# Side-chain preferences of a nanobody against a head-tail adaptor protein

A phenylalanine on a β-strand of the target, a head-tail adaptor protein, presents its ring to the binder, with a leucine and an arginine nearby. The binder is a nanobody of 112 residues. All structures and effects described here are computed predictions, and real binding may differ.

Target sequence: MSRPRLNRLLVLEEAVRVADGAGGHRLDWQAKGEVWAEVTAGSGSERAGEFVTLASVPFTIVVRAAPVGAARRPRPEQRFREGARIFRILAVAERDREGHYLSCFAREEVVA

Starting binder: EVQLVESGGGLVQAGGSLRLSCVASGITLSNRIMAWYRQPPGNERDWVATITPTNTNYADSVKGRFTVSRDNAKNTLYLQMNSLEPEDTATYYCWDFYLDIWGQGTLVTVSS

A model of the two together, with the target as the first chain:
Amino acid sequence: MSRPRLNRLLVLEEAVRVADGAGGHRLDWQAKGEVWAEVTAGSGSERAGEFVTLASVPFTIVVRAAPVGAARRPRPEQRFREGARIFRILAVAERDREGHYLSCFAREEVVA
Amino acid sequence: EVQLVESGGGLVQAGGSLRLSCVASGITLSNRIMAWYRQPPGNERDWVATITPTNTNYADSVKGRFTVSRDNAKNTLYLQMNSLEPEDTATYYCWDFYLDIWGQGTLVTVSS
Repeated sequence: MSRPRLNRLLVLEEAVRVADGAGGHRLDWQAKGEVWAEVTAGSGSERAGEFVTLASVPFTIVVRAAPVGAARRPRPEQRFREGARIFRILAVAERDREGHYLSCFAREEVVA
Repeated sequence: EVQLVESGGGLVQAGGSLRLSCVASGITLSNRIMAWYRQPPGNERDWVATITPTNTNYADSVKGRFTVSRDNAKNTLYLQMNSLEPEDTATYYCWDFYLDIWGQGTLVTVSS
């Protein structure tokens, strides 16, 4: 496995539920920090023969593994932001046996 | 013609267990990133668990109680649900990360 090219600057964000004044809640997104990342479209596990129009694009986003519990360590249901682009994180796995990098499996959200 | 078909839902007492199955056709499940979601009555679809080629991730609300796994010989994804609570009542869906496709869902009702 080759060393990742961490050449894109992303902001890691976490949703916080905020009361909306009507007994319900809305989501506010708080920045947790900036991380350098390799951003690659697709999962790398696709099959031949599928003819599907994707509603959103899957991405694998690789970052250096911050320590467990650190604010900059990505977790599922957080998101990365790159300017106007939003990537919802669905899963996080160690990329290498030594635990130096994390693979974040994400989908880009379409902003209305 | 890729399809995901969930089964194994039903009525269960609080504290009980169920195992949900998701059978895939048109794709081979090995090494795919897949997830379980659930939609409580009248609510949005919530993430439950994700399986990757190397690990699993769980929502905090189900961690320690639910286990996602797959049987490559049967081309089937499983969700083992233990210590069920009334709050687990929902329609459960399996989902493929890359293709962004869903099954039809299977209803789980947990009575107190």

Numbering is sequential along each chain and follows no antibody scheme. All mutations are in the binder.

## CDR3 and the neighboring loops

Round 1 examines F97Y in CDR3, and predicted binding is essentially unaffected. Binder F97 lies against target P58, L90, F105, A106 and R107. Tyrosine trades part of this packing for hydrogen bonds to the backbone of target F59 and A106, apparently an even exchange. F97 is retained.

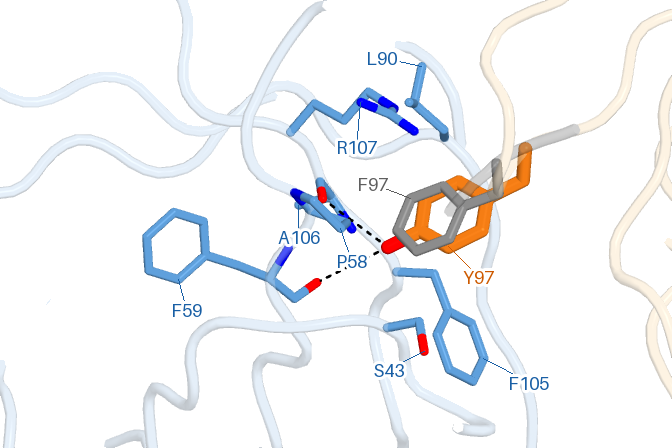
F97Y, with the old side chain in gray, the new one in orange and target residues, including F59, F105 and A106, in blue. Dashes in these pictures mark polar contacts in a single prediction; the text follows the consensus of the predictions, so the two can differ.

After D100S in round 2, the binder is predicted to hold the target more loosely than the starting design does. The CDR3 aspartate forms a salt bridge with target R107. The shorter, neutral serine only grazes that arginine, and the binder shifts position, so lost charge pairing or lost packing may be responsible.

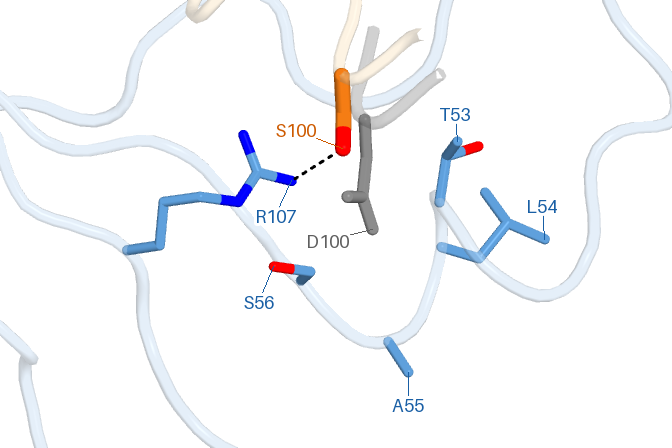
D100S with target T53, S56 and R107.

In round 3, no effect on affinity is expected from I27H. Neither side chain at this CDR1 position makes lasting contact with the target, which probably explains the tolerance. The mutation is not kept.

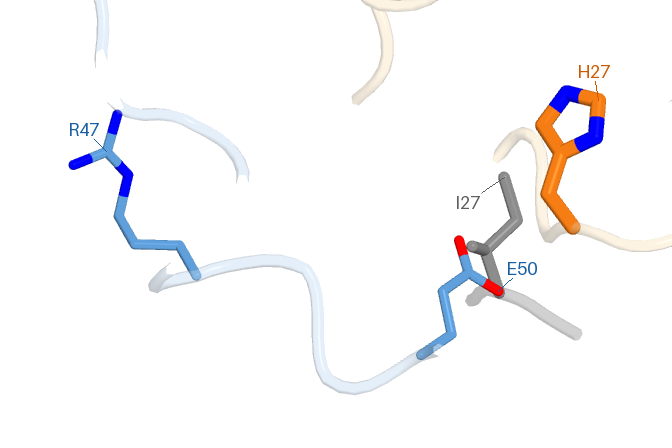
I27H with target R47 and E50.

For round 4, the model suggests that T28D, T52D and Y98S together severely hinder recognition. Beforehand, binder T28 has no stable contact, T52 in CDR2 rests on target F105, and Y98 meets target S43, E46 and P58. The mutant cannot be placed reliably. A charge beside the target's ring and the loss of a CDR3 aromatic are both plausible causes.

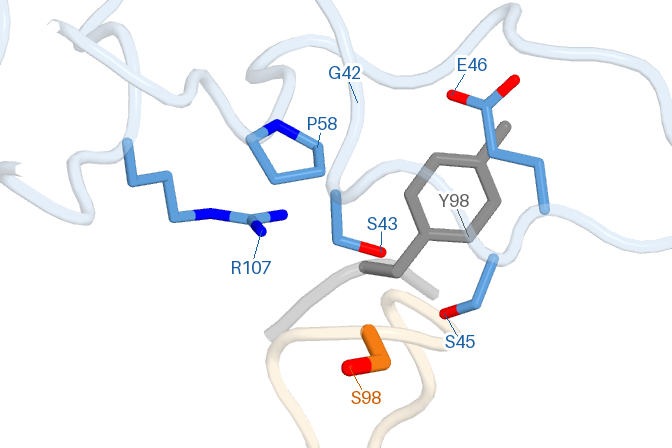
Y98S with target S43, E46 and P58.

Given Y98D alone in round 5, the binder is predicted to bind worse. No dependable arrangement of the complex emerges. Aspartate removes the ring that covers target P58 and may also be repelled by target E46.

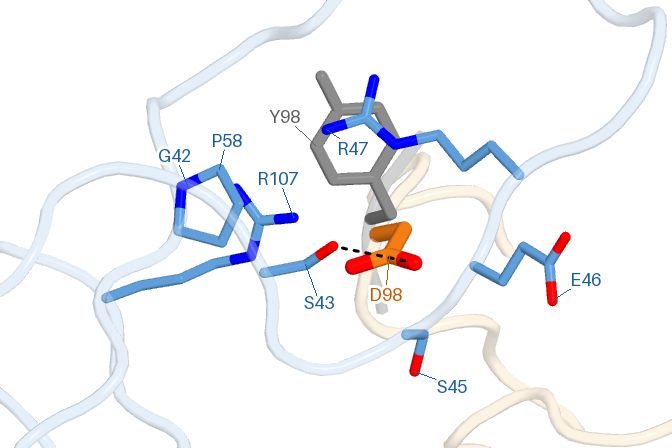
Y98D with target E46, R47 and P58.

Round 6 modifies the binder through W95Y, and its predicted affinity rises. At the base of CDR3, tryptophan touches target L90 and R107, whereas tyrosine keeps only L90. The smaller ring may fit more easily, but no new contact explains the gain. W95Y is carried forward.

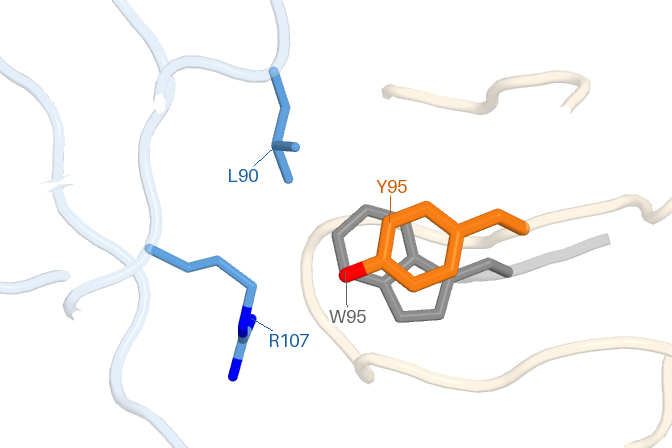
W95Y with target L90 and R107.

## The strand surface around target L90

Round 7 examines R32I, T50I and F97I together, and predicted binding is greatly diminished. In the best design so far, binder R32 has no lasting contact, T50 hydrogen-bonds to the backbone of target L90, and F97 covers the patch around target F105. The mutant has no clear placement. Its isoleucines supply neither the hydroxyl nor the flat ring, although their separate costs are unknown.

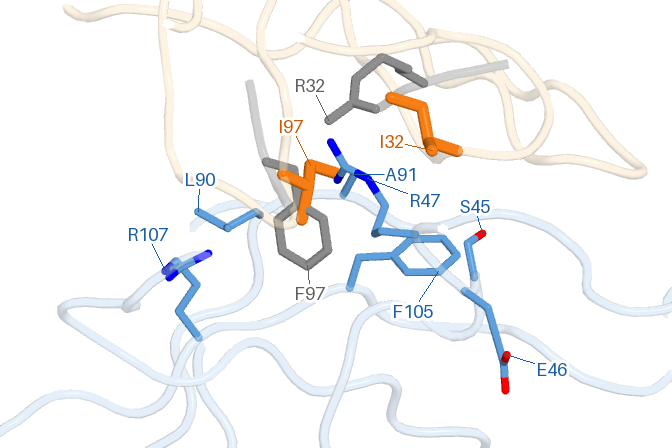
F97I and R32I with target R47, L90 and F105.

After F97L in round 8, the modelled binder holds on more loosely than the best design so far. Leucine keeps the contact with target L90 and its own backbone hydrogen bond to target R107, but no longer packs against target P58, F105 or A106. Hydrophobicity alone seems insufficient, and a ring probably spans this patch better.

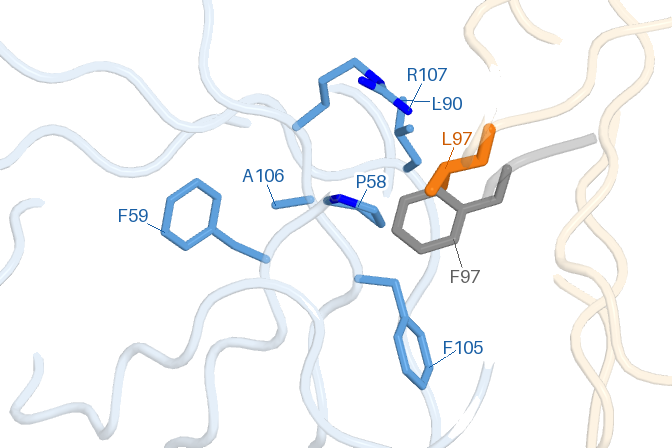
F97L with target P58, L90, F105 and A106.

In round 9, the expected effect of T28L, Y95F and Y98F on affinity is strongly detrimental. Binder position 28 still has no stable contact. The tyrosines at 95 and 98 rest on target L90 and P58, respectively, whereas the phenylalanines only brush target L90 and E46. Looser packing may contribute, but no single mutation can be blamed.

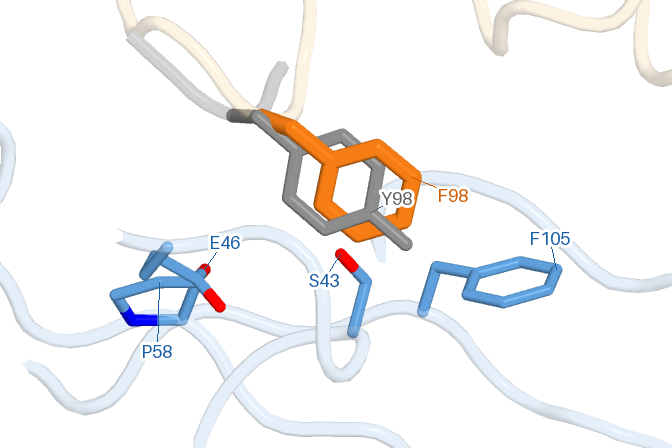
Y98F with target S43, E46 and P58.

For round 10, the model suggests that Y95F with L99A hinders recognition. Binder F95 still meets target L90. Binder L99 only skims target E50 and L54, and alanine keeps just the light touch on L54. The neighboring binder Y98 loses target P58, so the cost may lie in how CDR3 settles as a whole.

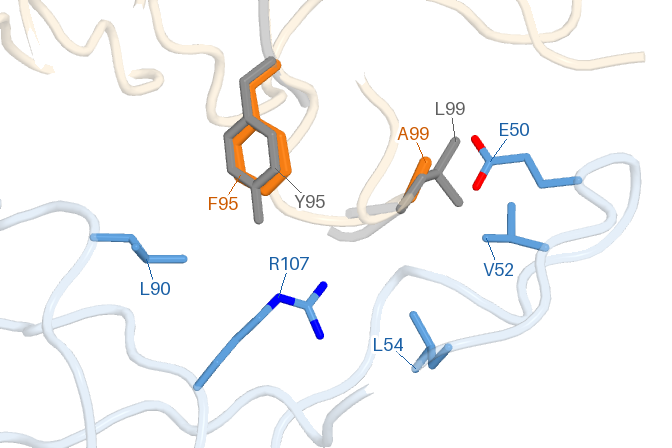
L99A and Y95F with target E50, L54 and L90.

Given N55I and Y95E in round 11, the binder is expected to bind far worse. Binder N55 in CDR2 hydrogen-bonds to the backbone of target V92, and Y95 lies against target L90. Isoleucine has no polar side-chain group, and glutamate brings charge toward a leucine. Either could explain why the model finds no convincing complex.

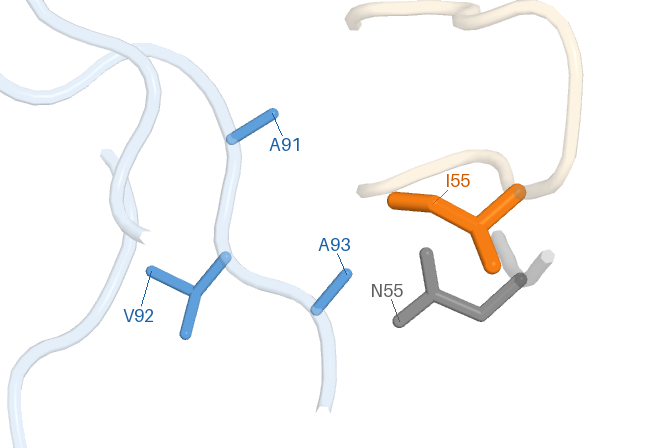
N55I with target A91, V92 and A93.

## CDR2 and the surroundings of target F105

Round 12 modifies the binder through N57G and D100N, and its predicted affinity rises. Glycine gives up the asparagine's contact with target P76 and its hydrogen bond to the backbone of target V92. Binder N100 loses the salt bridge but, unlike the earlier serine, stays packed against target R107.

The binder also resettles. Its T50 switches its hydrogen bond from the backbone of target L90 to that of V92, framework Y37 bonds to the L90 backbone, and framework W47 gains contact with V92. Glycine may make room for this arrangement, although neither mutation is isolated. Both join W95Y in the best design so far.

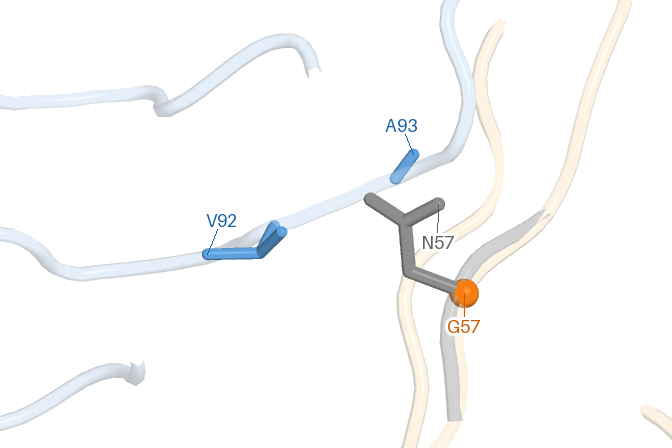
N57G with target V92 and A93, the old binder superimposed on the new pose.

Round 13 examines I33L in CDR1, and predicted binding is sharply diminished. Isoleucine sits against target F105, while the leucine variant yields no trustworthy placement. Because the two are isomers, shape is the likely issue, and branching at the β-carbon may suit this space.

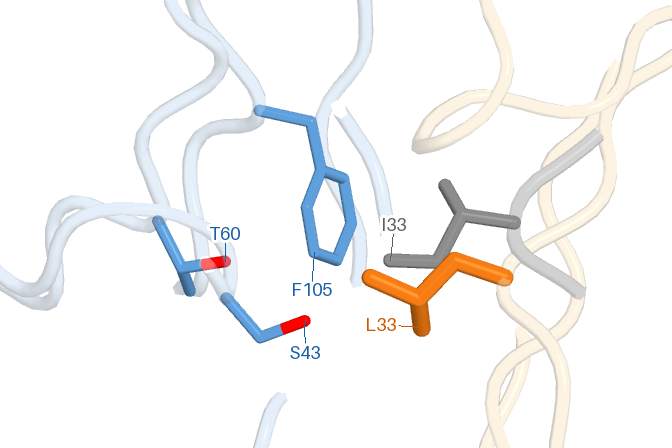
I33L with target S43, T60 and F105.

After Y98F alone in round 14, the binder is expected to hold on about as tightly as the best design so far. Tyrosine here touches target S45 and P58. Phenylalanine reaches target G42, E46, E50, F51, L54 and P58, and its backbone hydrogen-bonds to target R107. The wider contact brings no evident gain, and Y98 stays.

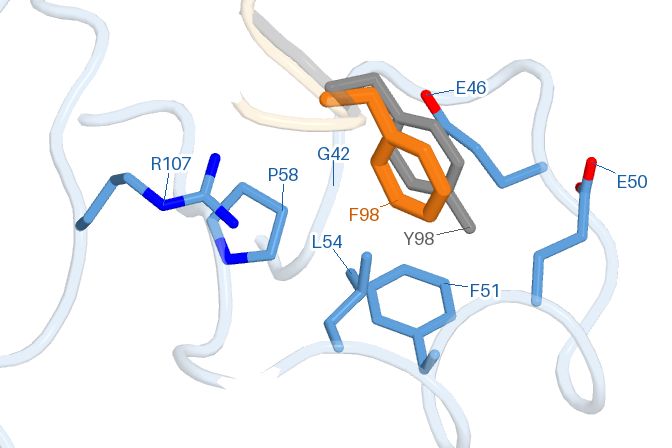
Y98F with target E46, E50, F51, L54 and P58.

In round 15, the predicted effect of T52V on affinity is detrimental. Valine, similar in shape to threonine, keeps target F105 and adds target A93. However, binder T50 loses target F105, and binder N55 loses a hydrogen bond to the backbone of target R95. The threonine hydroxyl may help organize CDR2.

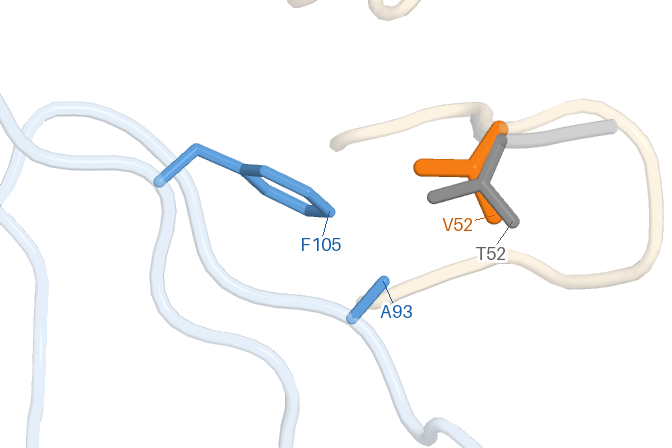
T52V with target A93 and F105.

## The CDR3 aromatics and the adjoining CDR1 residues

For round 16, the model suggests that A35G, T50Q and F97I greatly hinder recognition. Glycine loses a faint contact with target A91. Glutamine bonds to the backbone of target L90 and V92 but leaves F105, while isoleucine loses target P58, F105 and A106. The binder shifts, and its Y37 hydrogen bond disappears. Uncovering target F105 is a plausible shared cause.

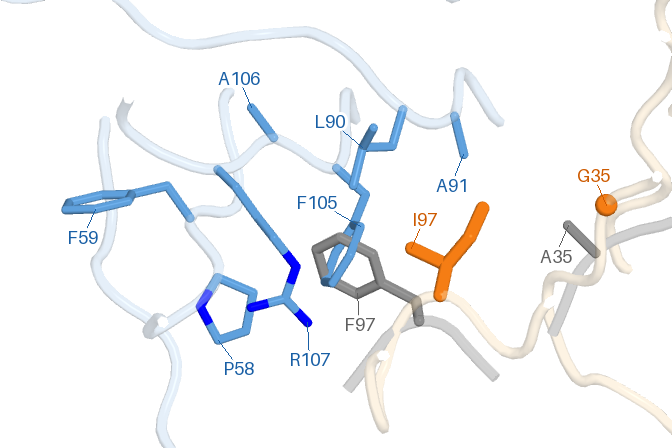
F97I and A35G with target P58, L90, A91 and F105.

Given A35G and Y95I in round 17, the binder is predicted to bind worse. The original residues touch the target only lightly, at A91 and at L90 and R107, and their smaller replacements make no lasting contact. The binder moves, its T50 leaving target A93 and F105 and its F97 leaving target P58. Bulk at the mutated positions may support the neighboring contacts.

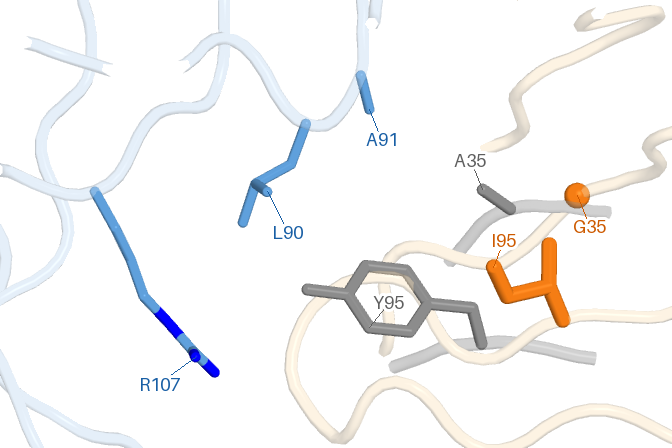
Y95I and A35G with target L90, A91 and R107.

Round 18 modifies the binder through I33T, Y95W and Y98F, and its predicted affinity rises. Threonine, β-branched like isoleucine, stays on target F105. The restored tryptophan packs against target L90, which tyrosine only grazes in this pose. Binder F98 again spreads from target P58 to the helical E50 and F51. Since Y98F alone is neutral, the gain probably needs at least one of the other mutations. All three are kept.

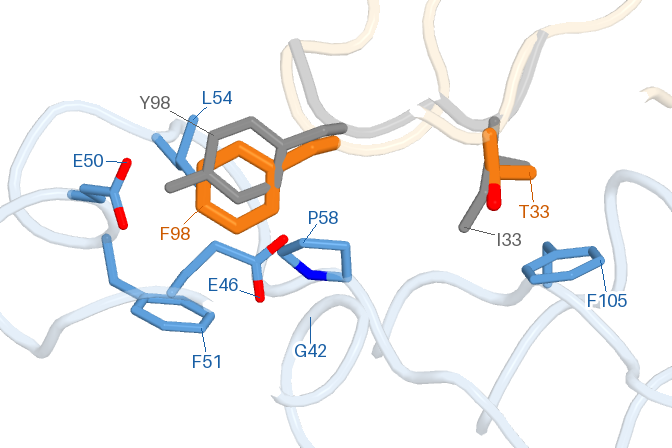
Y98F and I33T with target E50, F51, P58 and F105.

Round 19 examines F97V, and predicted binding is greatly diminished. The ring covers target P58, F59, F105 and A106, of which valine reaches only F105, although the backbone hydrogen bond to target R107 survives. Binder F98 also withdraws from target E50, F51 and L54, suggesting that F97 helps position its neighbor. The mutation is discarded.

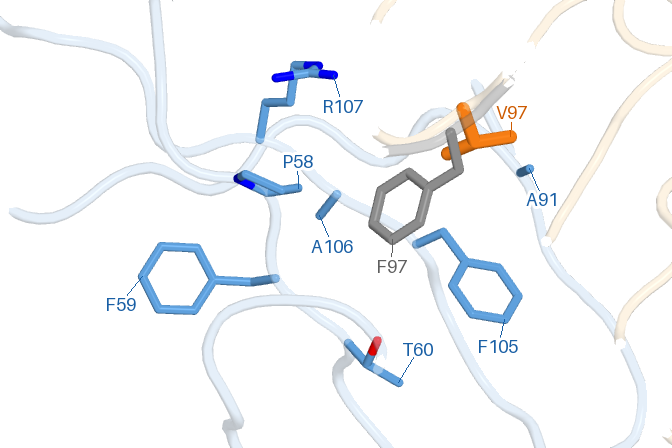
F97V with target P58, F59, F105 and A106.

## The interface as a whole

The best design overall comes from round 18 and is predicted to bind far better than the starting design, with a confidently modelled interface. It carries I33T, N57G, Y98F and D100N, with position 95 back at tryptophan.

Final binder: EVQLVESGGGLVQAGGSLRLSCVASGITLSNRTMAWYRQPPGNERDWVATITPTNTGYADSVKGRFTVSRDNAKNTLYLQMNSLEPEDTATYYCWDFFLNIWGQGTLVTVSS

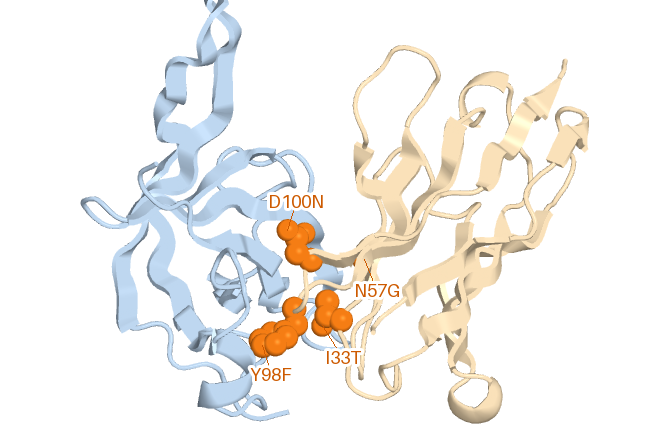
The final complex, with the target in pale blue, the binder in pale orange and side chains that differ from the start as orange spheres.

The predictions favor an aromatic ring at binder position 97, on the patch around target F105. Phenylalanine and tyrosine fare alike there, while leucine and especially valine fall short. Rings are also favored at 98, beside target P58, and at 95, beside target L90, where the choice between tryptophan and tyrosine seems to depend on the surrounding residues.

Around target F105, the favored binder residues are β-branched: threonine or isoleucine at 33, and threonine at 50 and 52. Binder Y37, T50 and N55 supply hydrogen bonds to the target backbone at L90, V92 and R95. Glycine at 57 and asparagine at 100 are favored as a pair, preserving contact with target R107 without a salt bridge.

The predictions argue against leucine at 33, valine at 52, aspartate at 98 and serine at 100. Acids at 52 or 95, phenylalanine at 95 and glycine at 35 also look unpromising, although that evidence comes only from combined mutations.